Biochemist: What surface does this 72-residue minibinder cover on its target, a putative restriction endonuclease domain-containing protein from Rhodopirellula?

Target sequence: MSSAYESSPHYTASDYQHWKGDWELWEGIAIAMSPSPFGRHQLALTELAGLLRNAIQDAGCDARAVVELDWIVSDDTVVRPDVMVVCGDPPERHLEKAPAVAIEVLSESTRKNDLGYKRRLYHQHGIEAYLIVDPQDKTVVLDRRQEDGGYQTEDVSGSVAFRVCDDYEIKFSVETLFR

Starting binder: NPETAEEIVARLLREISEVETASELMEVNDELIRAFRAGLISEDQYEEVFKAVEQRFDEFAAVDGRLRFIHR

The predicted pose of the binder on its target:
Amino acid sequence: MSSAYESSPHYTASDYQHWKGDWELWEGIAIAMSPSPFGRHQLALTELAGLLRNAIQDAGCDARAVVELDWIVSDDTVVRPDVMVVCGDPPERHLEKAPAVAIEVLSESTRKNDLGYKRRLYHQHGIEAYLIVDPQDKTVVLDRRQEDGGYQTEDVSGSVAFRVCDDYEIKFSVETLFR
Amino acid sequence: NPETAEEIVARLLREISEVETASELMEVNDELIRAFRAGLISEDQYEEVFKAVEQRFDEFAAVDGRLRFIHR
């Protein structure tokens, strides 16, 4: 049993509000995030947001896709997914309840570490779908919530498809996303 | 008189040494990224300054166990 680190002081969501630059807060630990300086991530984000907006409209779903909005999960956890889908009216400032969908667009430095913690966080909070978009490999991984509360993971090879916000189907092509 | 690439690098390295908080350091990092995206410094120069950002962050994290750094 380590006595040197029995507990650490925690940062809070209130502290987070004063930080400048890109940050997240993971169970009291402040995570400084340096964005990729290259445009591949930004291009993928733009194409994804456009495809989601169109798919939501085509489904007639009362939802909005939002980019880079904070989700205040709790007093000690704040995350900023690359894209979220929010059912109903979007909040004016921050999301304070779980979104229907969270999406992360990978860069070189966000691969393994971000996938583990944030994926578990999203599953624990019952989001309806989680997407991991890799612009380098041109792949999409979809975690889809099941009726029993578990998640089914799919390596998508054709069309991304999932249901949100009272059973509306959101669908778009992987090929179109990466063109 | 616009700064040369070398003057930008020197200024950013000085700013990195002068920051008093990790939050201020991340503001300098944002400026570094903007300079690279604007074509004002080379990729090698970006990497040099970014390494200094990482090293400076490690100094803050050495005295505050509540800080971590992740590249996106």

Structural biologist: It covers an exposed target strand, from Ala30 to Ser34, by pairing its own C-terminal strand alongside. The binder's helices lie over target Trp23 on one side and Pro37 and Phe38 on the other. Every structure and binding effect discussed here is computed rather than measured.

Biochemist: Trial 1 changes binder Arg66 to His, Arg68 to Leu and Arg72 to Ala. Arg66 touches target Pro9 through Tyr11, Arg68 lies on Ile29 and Ile31, and Arg72 forms a salt bridge with Asp82. Does the variant hold on more tightly?

Structural biologist: Seemingly not; its predicted grip stays similar. The salt bridge goes, but His66 and Leu68 keep their backbone hydrogen bonds to the target strand, which may matter more. The start remains the running best.

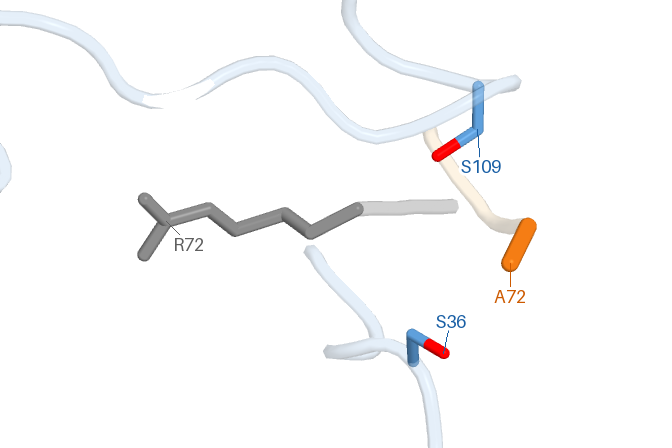
Binder Arg72 to Ala near target Ser36 and Ser109, with the old binder laid onto the new pose, the old side chain gray, the new orange and the target's residues blue. The close-ups each come from a single predicted structure, whose polar contacts are dashed; the text follows the consensus of the predictions, so the two can differ.

Biochemist: Trial 2 changes binder Arg37 to Ala, Glu43 to Arg and Ile70 to Val. Arg37 hydrogen-bonds to the target backbone at Ser36 and Pro37, Glu43 touches Phe38, and Ile70 meets Trp26 and Ile31. Is binding impaired?

Structural biologist: Yes, predicted binding is impaired. Ala37 makes no lasting contact, and Val70 trades target Trp26 for Met33. Either loss could contribute.

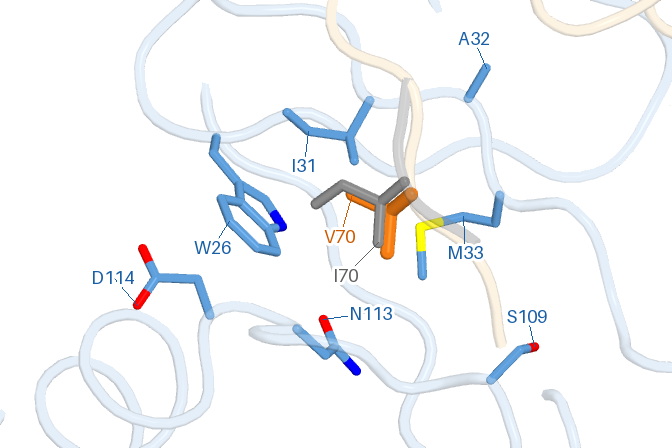
Binder Ile70 to Val near target Trp26, Ile31 and Met33.

Biochemist: Trial 3 changes binder Pro2 to Asn, Arg68 to Ile and His71 to Asp. Pro2 has no steady partner, Arg68 covers target Ile29 and Ile31, and His71 touches Ser109. Would this help or hurt?

Structural biologist: Neither, really, in the prediction. Ile68 covers the same isoleucines and Asp71 keeps a backbone hydrogen bond to Ser109, so both appear to be adequate substitutes.

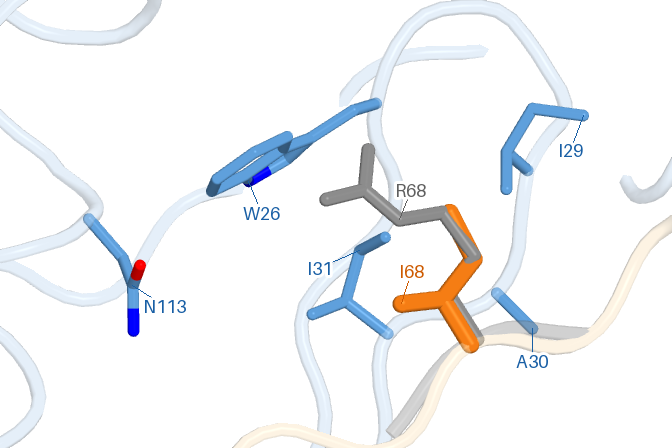
Binder Arg68 to Ile near target Ile29 and Ile31.

Biochemist: Trial 4 changes binder Ile33 to Leu, Glu43 to Val and Arg68 to Phe. Ile33 sits against target Pro35 and Pro37, Glu43 against Phe38, and Arg68 against the isoleucine pair. What is the impact on binding strength?

Structural biologist: Computed strength is essentially unaffected. Leu33 and Phe68 preserve the old contacts. Val43 lets go of target Phe38, suggesting that this contact is dispensable here.

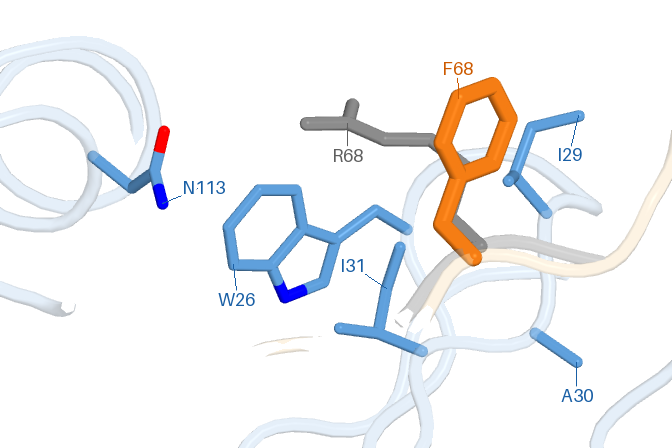
Binder Arg68 to Phe near target Ile29 and Ile31.

Biochemist: For trial 5, assume binder Arg68 goes to Lys and His71 to Phe, at the strand positions facing target Ile29, Ile31 and Ser109. Is binding predicted to drop?

Structural biologist: Yes, it is predicted to drop. Lys68 loses target Ile29, Phe71 loses the hydrogen bond to Ser109, and binder Arg72 leaves Met33. The strand probably sits less snugly.

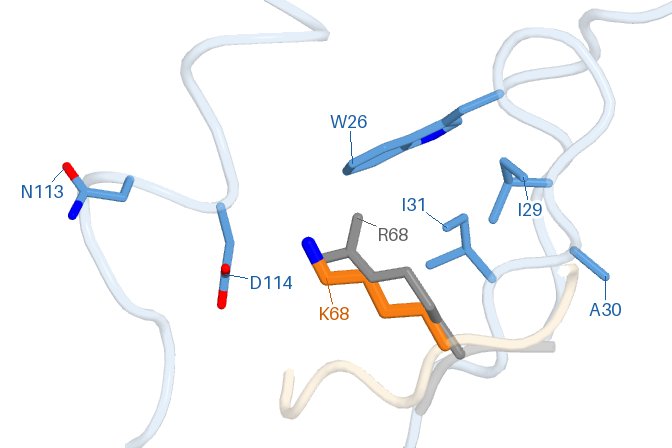
Binder Arg68 to Lys near target Ile29, Ile31 and Asp114.

Biochemist: Trial 6 changes binder Phe36 to Asn, Phe50 to Leu and Ile70 to Val. From the helices, Phe36 covers target Pro37 and Phe38, and Phe50 covers Ser34; Ile70 meets Trp26 and Ile31. Does this variant hold on more tightly?

Structural biologist: Seemingly not; its modelled grip loosens. Asn36 only grazes target Pro37, Leu50 hardly reaches Ser34, and Val70 again leaves Trp26. Thinner packing at several sites is a likely cause.

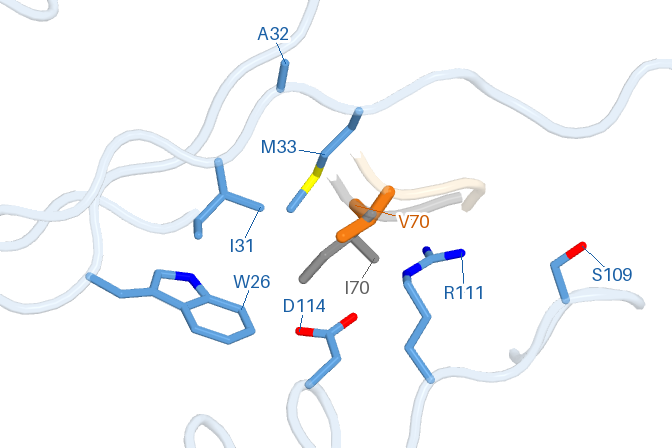
Binder Ile70 to Val beside target Trp26, Ile31 and Met33.

Biochemist: Trial 7 changes binder Glu27 to Gly, Ile33 to Val and Phe50 to His, all in helices. Glu27 leans on target Lys20, Ile33 on Pro35 and Pro37, and Phe50 on Ser34. Would this help or hurt?

Structural biologist: It is predicted to help, and all three mutations enter the running best. His50 hydrogen-bonds to target Ser34, which binder Met26 now touches too, while Gly27 and Val33 make only light contact. A polar ring plausibly suits that serine, though no mutation is tested alone.

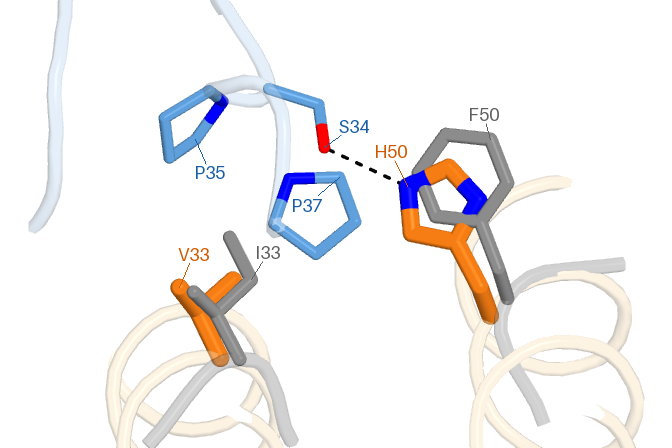
Binder Ile33 to Val and Phe50 to His near target Ser34, Pro35 and Pro37.

Biochemist: Trial 8 changes binder Asp30 to Arg and Glu43 to Leu, also in helices. Asp30 just brushes target Gly21, and Glu43 rests on Phe38. Does this impair binding?

Structural biologist: No, predicted binding improves, and both mutations join the running best. Arg30 hydrogen-bonds to the backbone of target Gly21 and forms a salt bridge with Asp22, while Leu43 stays on Phe38. A positive charge beside an acid and a nonpolar group beside a ring could both help.

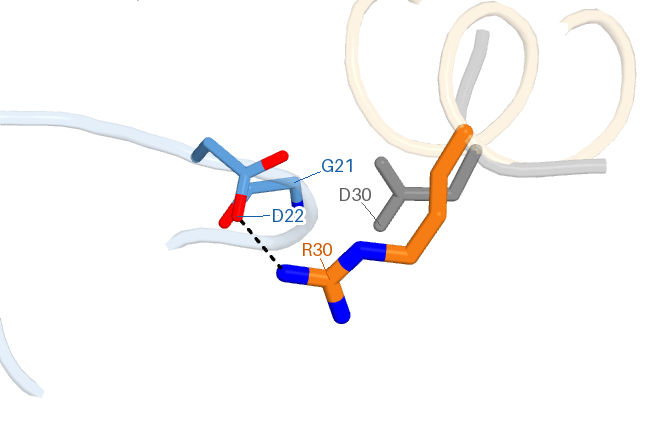
Binder Asp30 to Arg near target Gly21 and Asp22.

Biochemist: Trial 9 changes binder Ser23 to Ala, Leu43 to Arg and Ile70 to Met. Ser23 touches target Trp19 and hydrogen-bonds to the Lys20 backbone, Leu43 touches Phe38, and Ile70 meets Trp26, Ile31 and now Asp114. What happens to binding strength?

Structural biologist: Predicted strength decreases. Met70 keeps those partners and adds target Met33, but Ala23 lacks the hydrogen-bonding hydroxyl and Arg43 puts a charge by Phe38. Those two changes may be the cost.

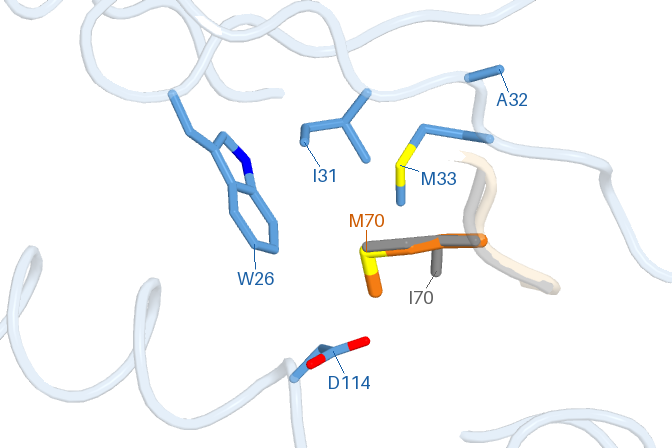
Binder Ile70 to Met near target Trp26, Ile31, Met33 and Asp114.

Biochemist: For trial 10, assume binder Arg68 goes to Ile and Ile70 to Val. Both touch target Ile31; Arg68 now has a salt bridge to Asp114, and Ile70 reaches Trp26 and Asp114. Is binding predicted to drop?

Structural biologist: No, it is predicted to stay level, and the running best stands. The Trp26 and Asp114 contacts go, but Ile68 gains target Ile29 and Val70 gains Met33, perhaps compensating. So valine at 70 is tolerable in at least this setting.

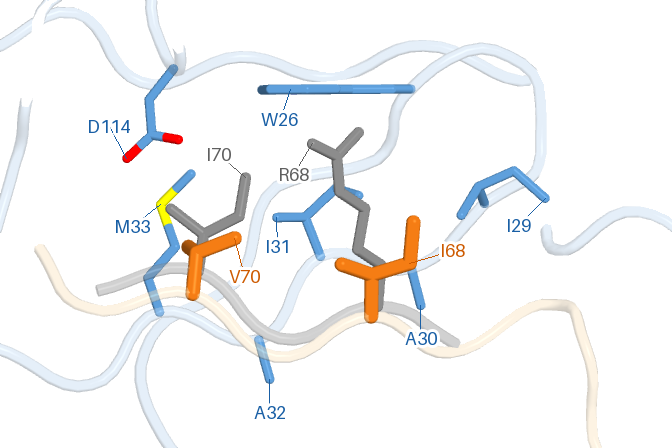
Binder Ile70 to Val and Arg68 to Ile near target Trp26, Ile29, Ile31 and Met33.

Biochemist: Trial 11 changes binder Val63 to Ala, Ile70 to Val and His71 to Glu. Val63 has no stable target contact, Ile70 meets target Trp26, Ile31 and Asp114, and His71 rests on Ser109. Is the hold any tighter?

Structural biologist: Seemingly not; the predicted grip loosens. Val70 changes partners as before, and Glu71 makes a backbone hydrogen bond to target Ser109. Since Val70 and an acid at 71 each appear in tolerated variants, the contacts don't clearly explain this.

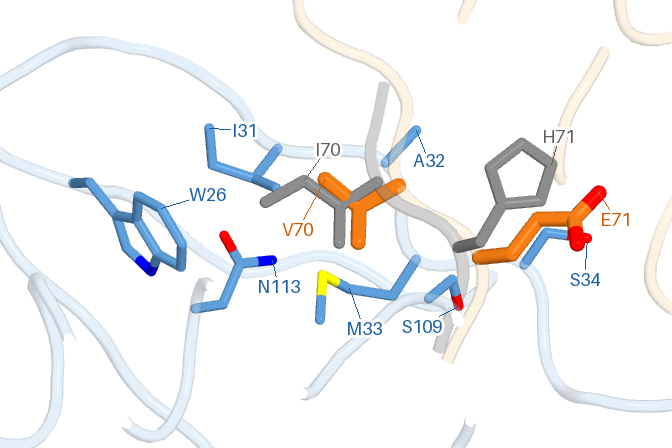
Binder Ile70 to Val and His71 to Glu near target Ile31, Met33 and Ser109.

Biochemist: Trial 12 changes binder Leu43 to Asn, Leu67 to Asn and Phe69 to Tyr. Leu43 touches target Phe38; on the strand, Leu67 nestles against Tyr11 and Trp23, and Phe69 against Ser34. Is binding impaired?

Structural biologist: Yes, predicted binding is severely impaired. The binder cannot be placed reliably, so its new contacts are unknown. Replacing leucines with polar side chains beside aromatic rings may remove important hydrophobic packing.

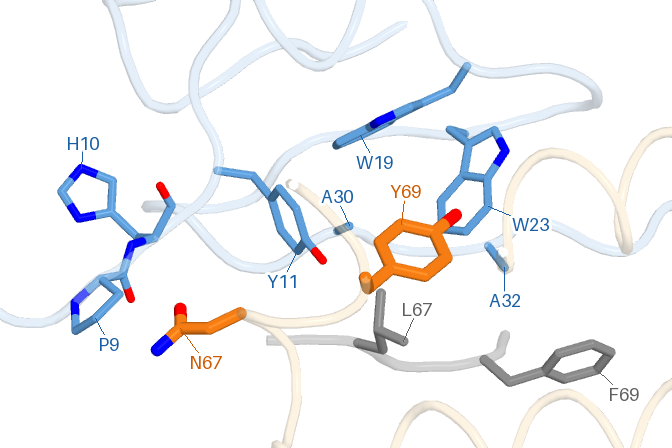
Binder Phe69 to Tyr and Leu67 to Asn, laid onto the earlier design's pose, near target Tyr11, Trp23 and Ala32.

Biochemist: Trial 13 changes binder Ala22 to Ile, Met26 to Trp and His50 to Leu. Ala22 touches target Trp23, Met26 spans Trp23, Ala32 and Ser34, and His50 hydrogen-bonds to Ser34. Would this help or hurt?

Structural biologist: It is predicted to hurt badly, and no trustworthy pose emerges. The larger side chains may crowd target Trp23, and leucine cannot supply the histidine's hydrogen bond.

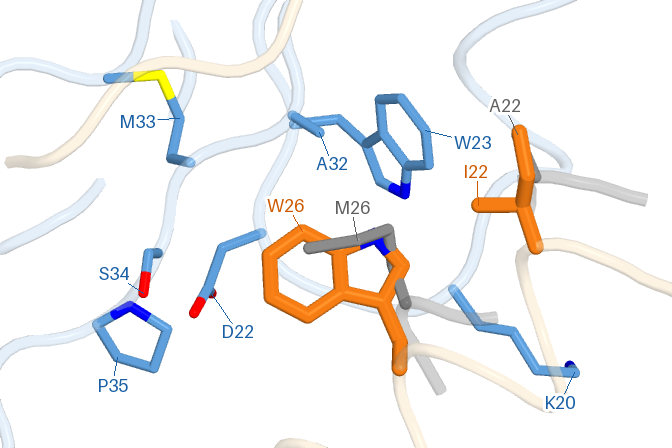
Binder Met26 to Trp and Ala22 to Ile near target Trp23, Ala32 and Ser34.

Biochemist: Trial 14 changes binder Ala22 to Leu, Phe36 to Gln and Arg37 to Ile, along one helix. Ala22 faces target Trp23, Phe36 covers Pro37 and Phe38, and Arg37 bonds to that loop's backbone. What is the impact?

Structural biologist: Computed binding strength falls sharply. Gln36 and Ile37 touch only target Pro37. Leu22 still meets Trp23, but binder Met26 loses Ser34 and Arg30 loses Gly21, suggesting that the helix shifts.

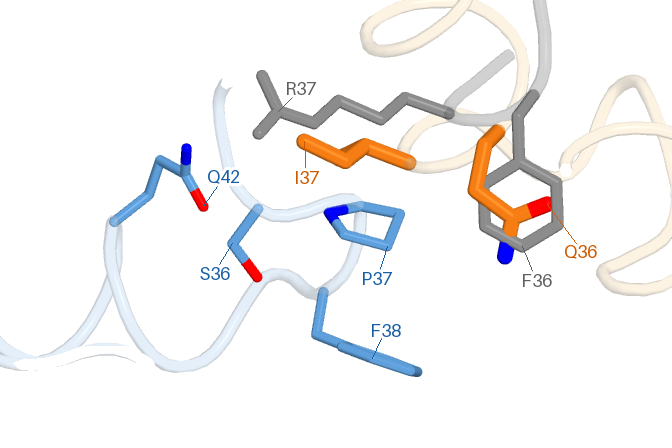
Binder Arg37 to Ile and Phe36 to Gln near target Ser36, Pro37 and Phe38.

Biochemist: For trial 15, assume binder Phe57 goes to Glu and Phe69 to Asn. Phe57 reaches from a helix onto target Trp23 and Ala32, and Phe69 lies on Ser34. Is binding predicted to drop?

Structural biologist: Yes, it is predicted to drop steeply, with no dependable pose to inspect. Losing both rings and bringing a charge to a hydrophobic patch is a plausible cause.

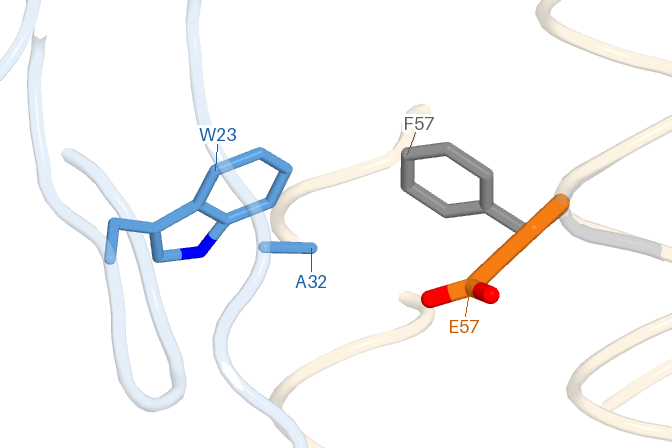
Binder Phe57 to Glu, laid onto the earlier design's pose, near target Trp23 and Ala32.

Biochemist: Trial 16 changes binder Phe36 to Met, Phe57 to Leu and Arg72 to Phe. Phe36 covers target Pro37 and Phe38, Phe57 covers Trp23 and Ala32, and Arg72 pairs with Asp82 and Glu104. Does the variant hold on more tightly?

Structural biologist: Seemingly not; its expected grip loosens. Met36 loses target Phe38, Leu57 loses Trp23, and Phe72 lies on Met33 and Ser34 without salt bridges. Alanine at 72 is tolerated in trial 1, so the lost aromatic contacts may matter more.

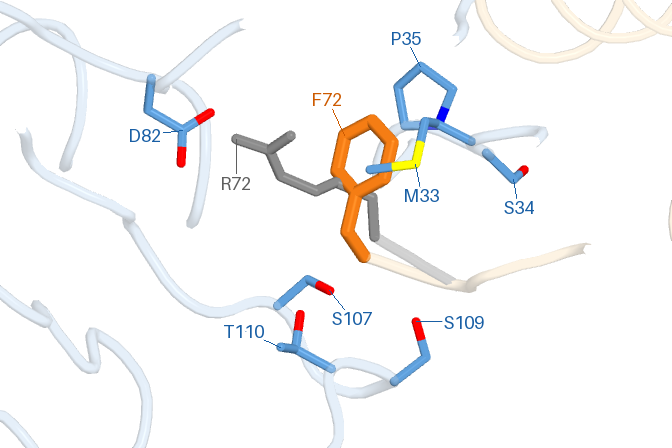
Binder Arg72 to Phe near target Met33, Ser34 and Asp82.

Biochemist: Trial 17 changes binder Ala22 to Leu, Arg37 to Tyr and Arg68 to Val. Ala22 touches target Trp23, Arg37 bonds to Ser36 and Pro37, and Arg68 meets Ile31 and Asp114. Does this impair binding?

Structural biologist: Yes, predicted binding suffers greatly. Tyr37 only skims target Pro37, and Val68 loses the salt bridge. Leu22 stays on Trp23 while binder Met26 and Arg30 again lose contacts, so bulk at 22, the loss of Arg37, or both may unseat the helix.

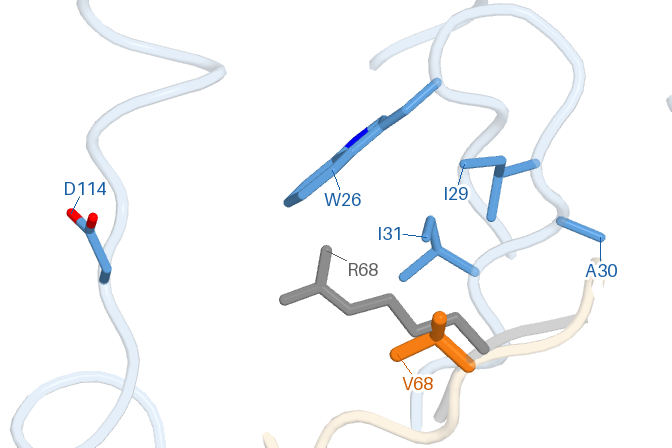
Binder Arg68 to Val near target Ile29, Ile31 and Asp114.

Biochemist: Which design is best overall?

Structural biologist: The one from trial 8, carrying Glu27 to Gly, Asp30 to Arg, Ile33 to Val, Glu43 to Leu and Phe50 to His. Its predicted binding is far better than the start's, and its interface is modelled with confidence.

Final binder: NPETAEEIVARLLREISEVETASELMGVNRELVRAFRAGLISLDQYEEVHKAVEQRFDEFAAVDGRLRFIHR

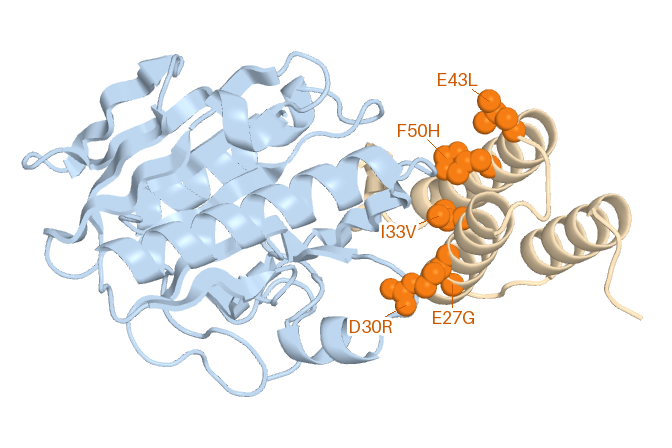
The whole final complex, with the target pale blue, the binder pale orange and side chains that differ from the start as orange spheres.

Biochemist: What does this target want from a binder?

Structural biologist: The predictions favor backbone pairing of binder residues 66 to 72 with the target strand, where position 68 accepts arginine or several hydrophobic side chains. Around target Trp23, they favor a small Ala22 and nonpolar Met26, Phe57 and Leu67, with Phe69 nearby on Ser34. At target Pro37 and Phe38, they favor aromatic Phe36, hydrogen-bonding Arg37 and nonpolar Leu43. The gains come with His50 facing target Ser34 and Arg30 facing Asp22.

They disfavor variants with bulk at binder 22, polar replacements at 57 or 67, arginine at 43, or loss of Phe36 or Arg37. Because the mutations come in groups, each single-position preference remains an inference.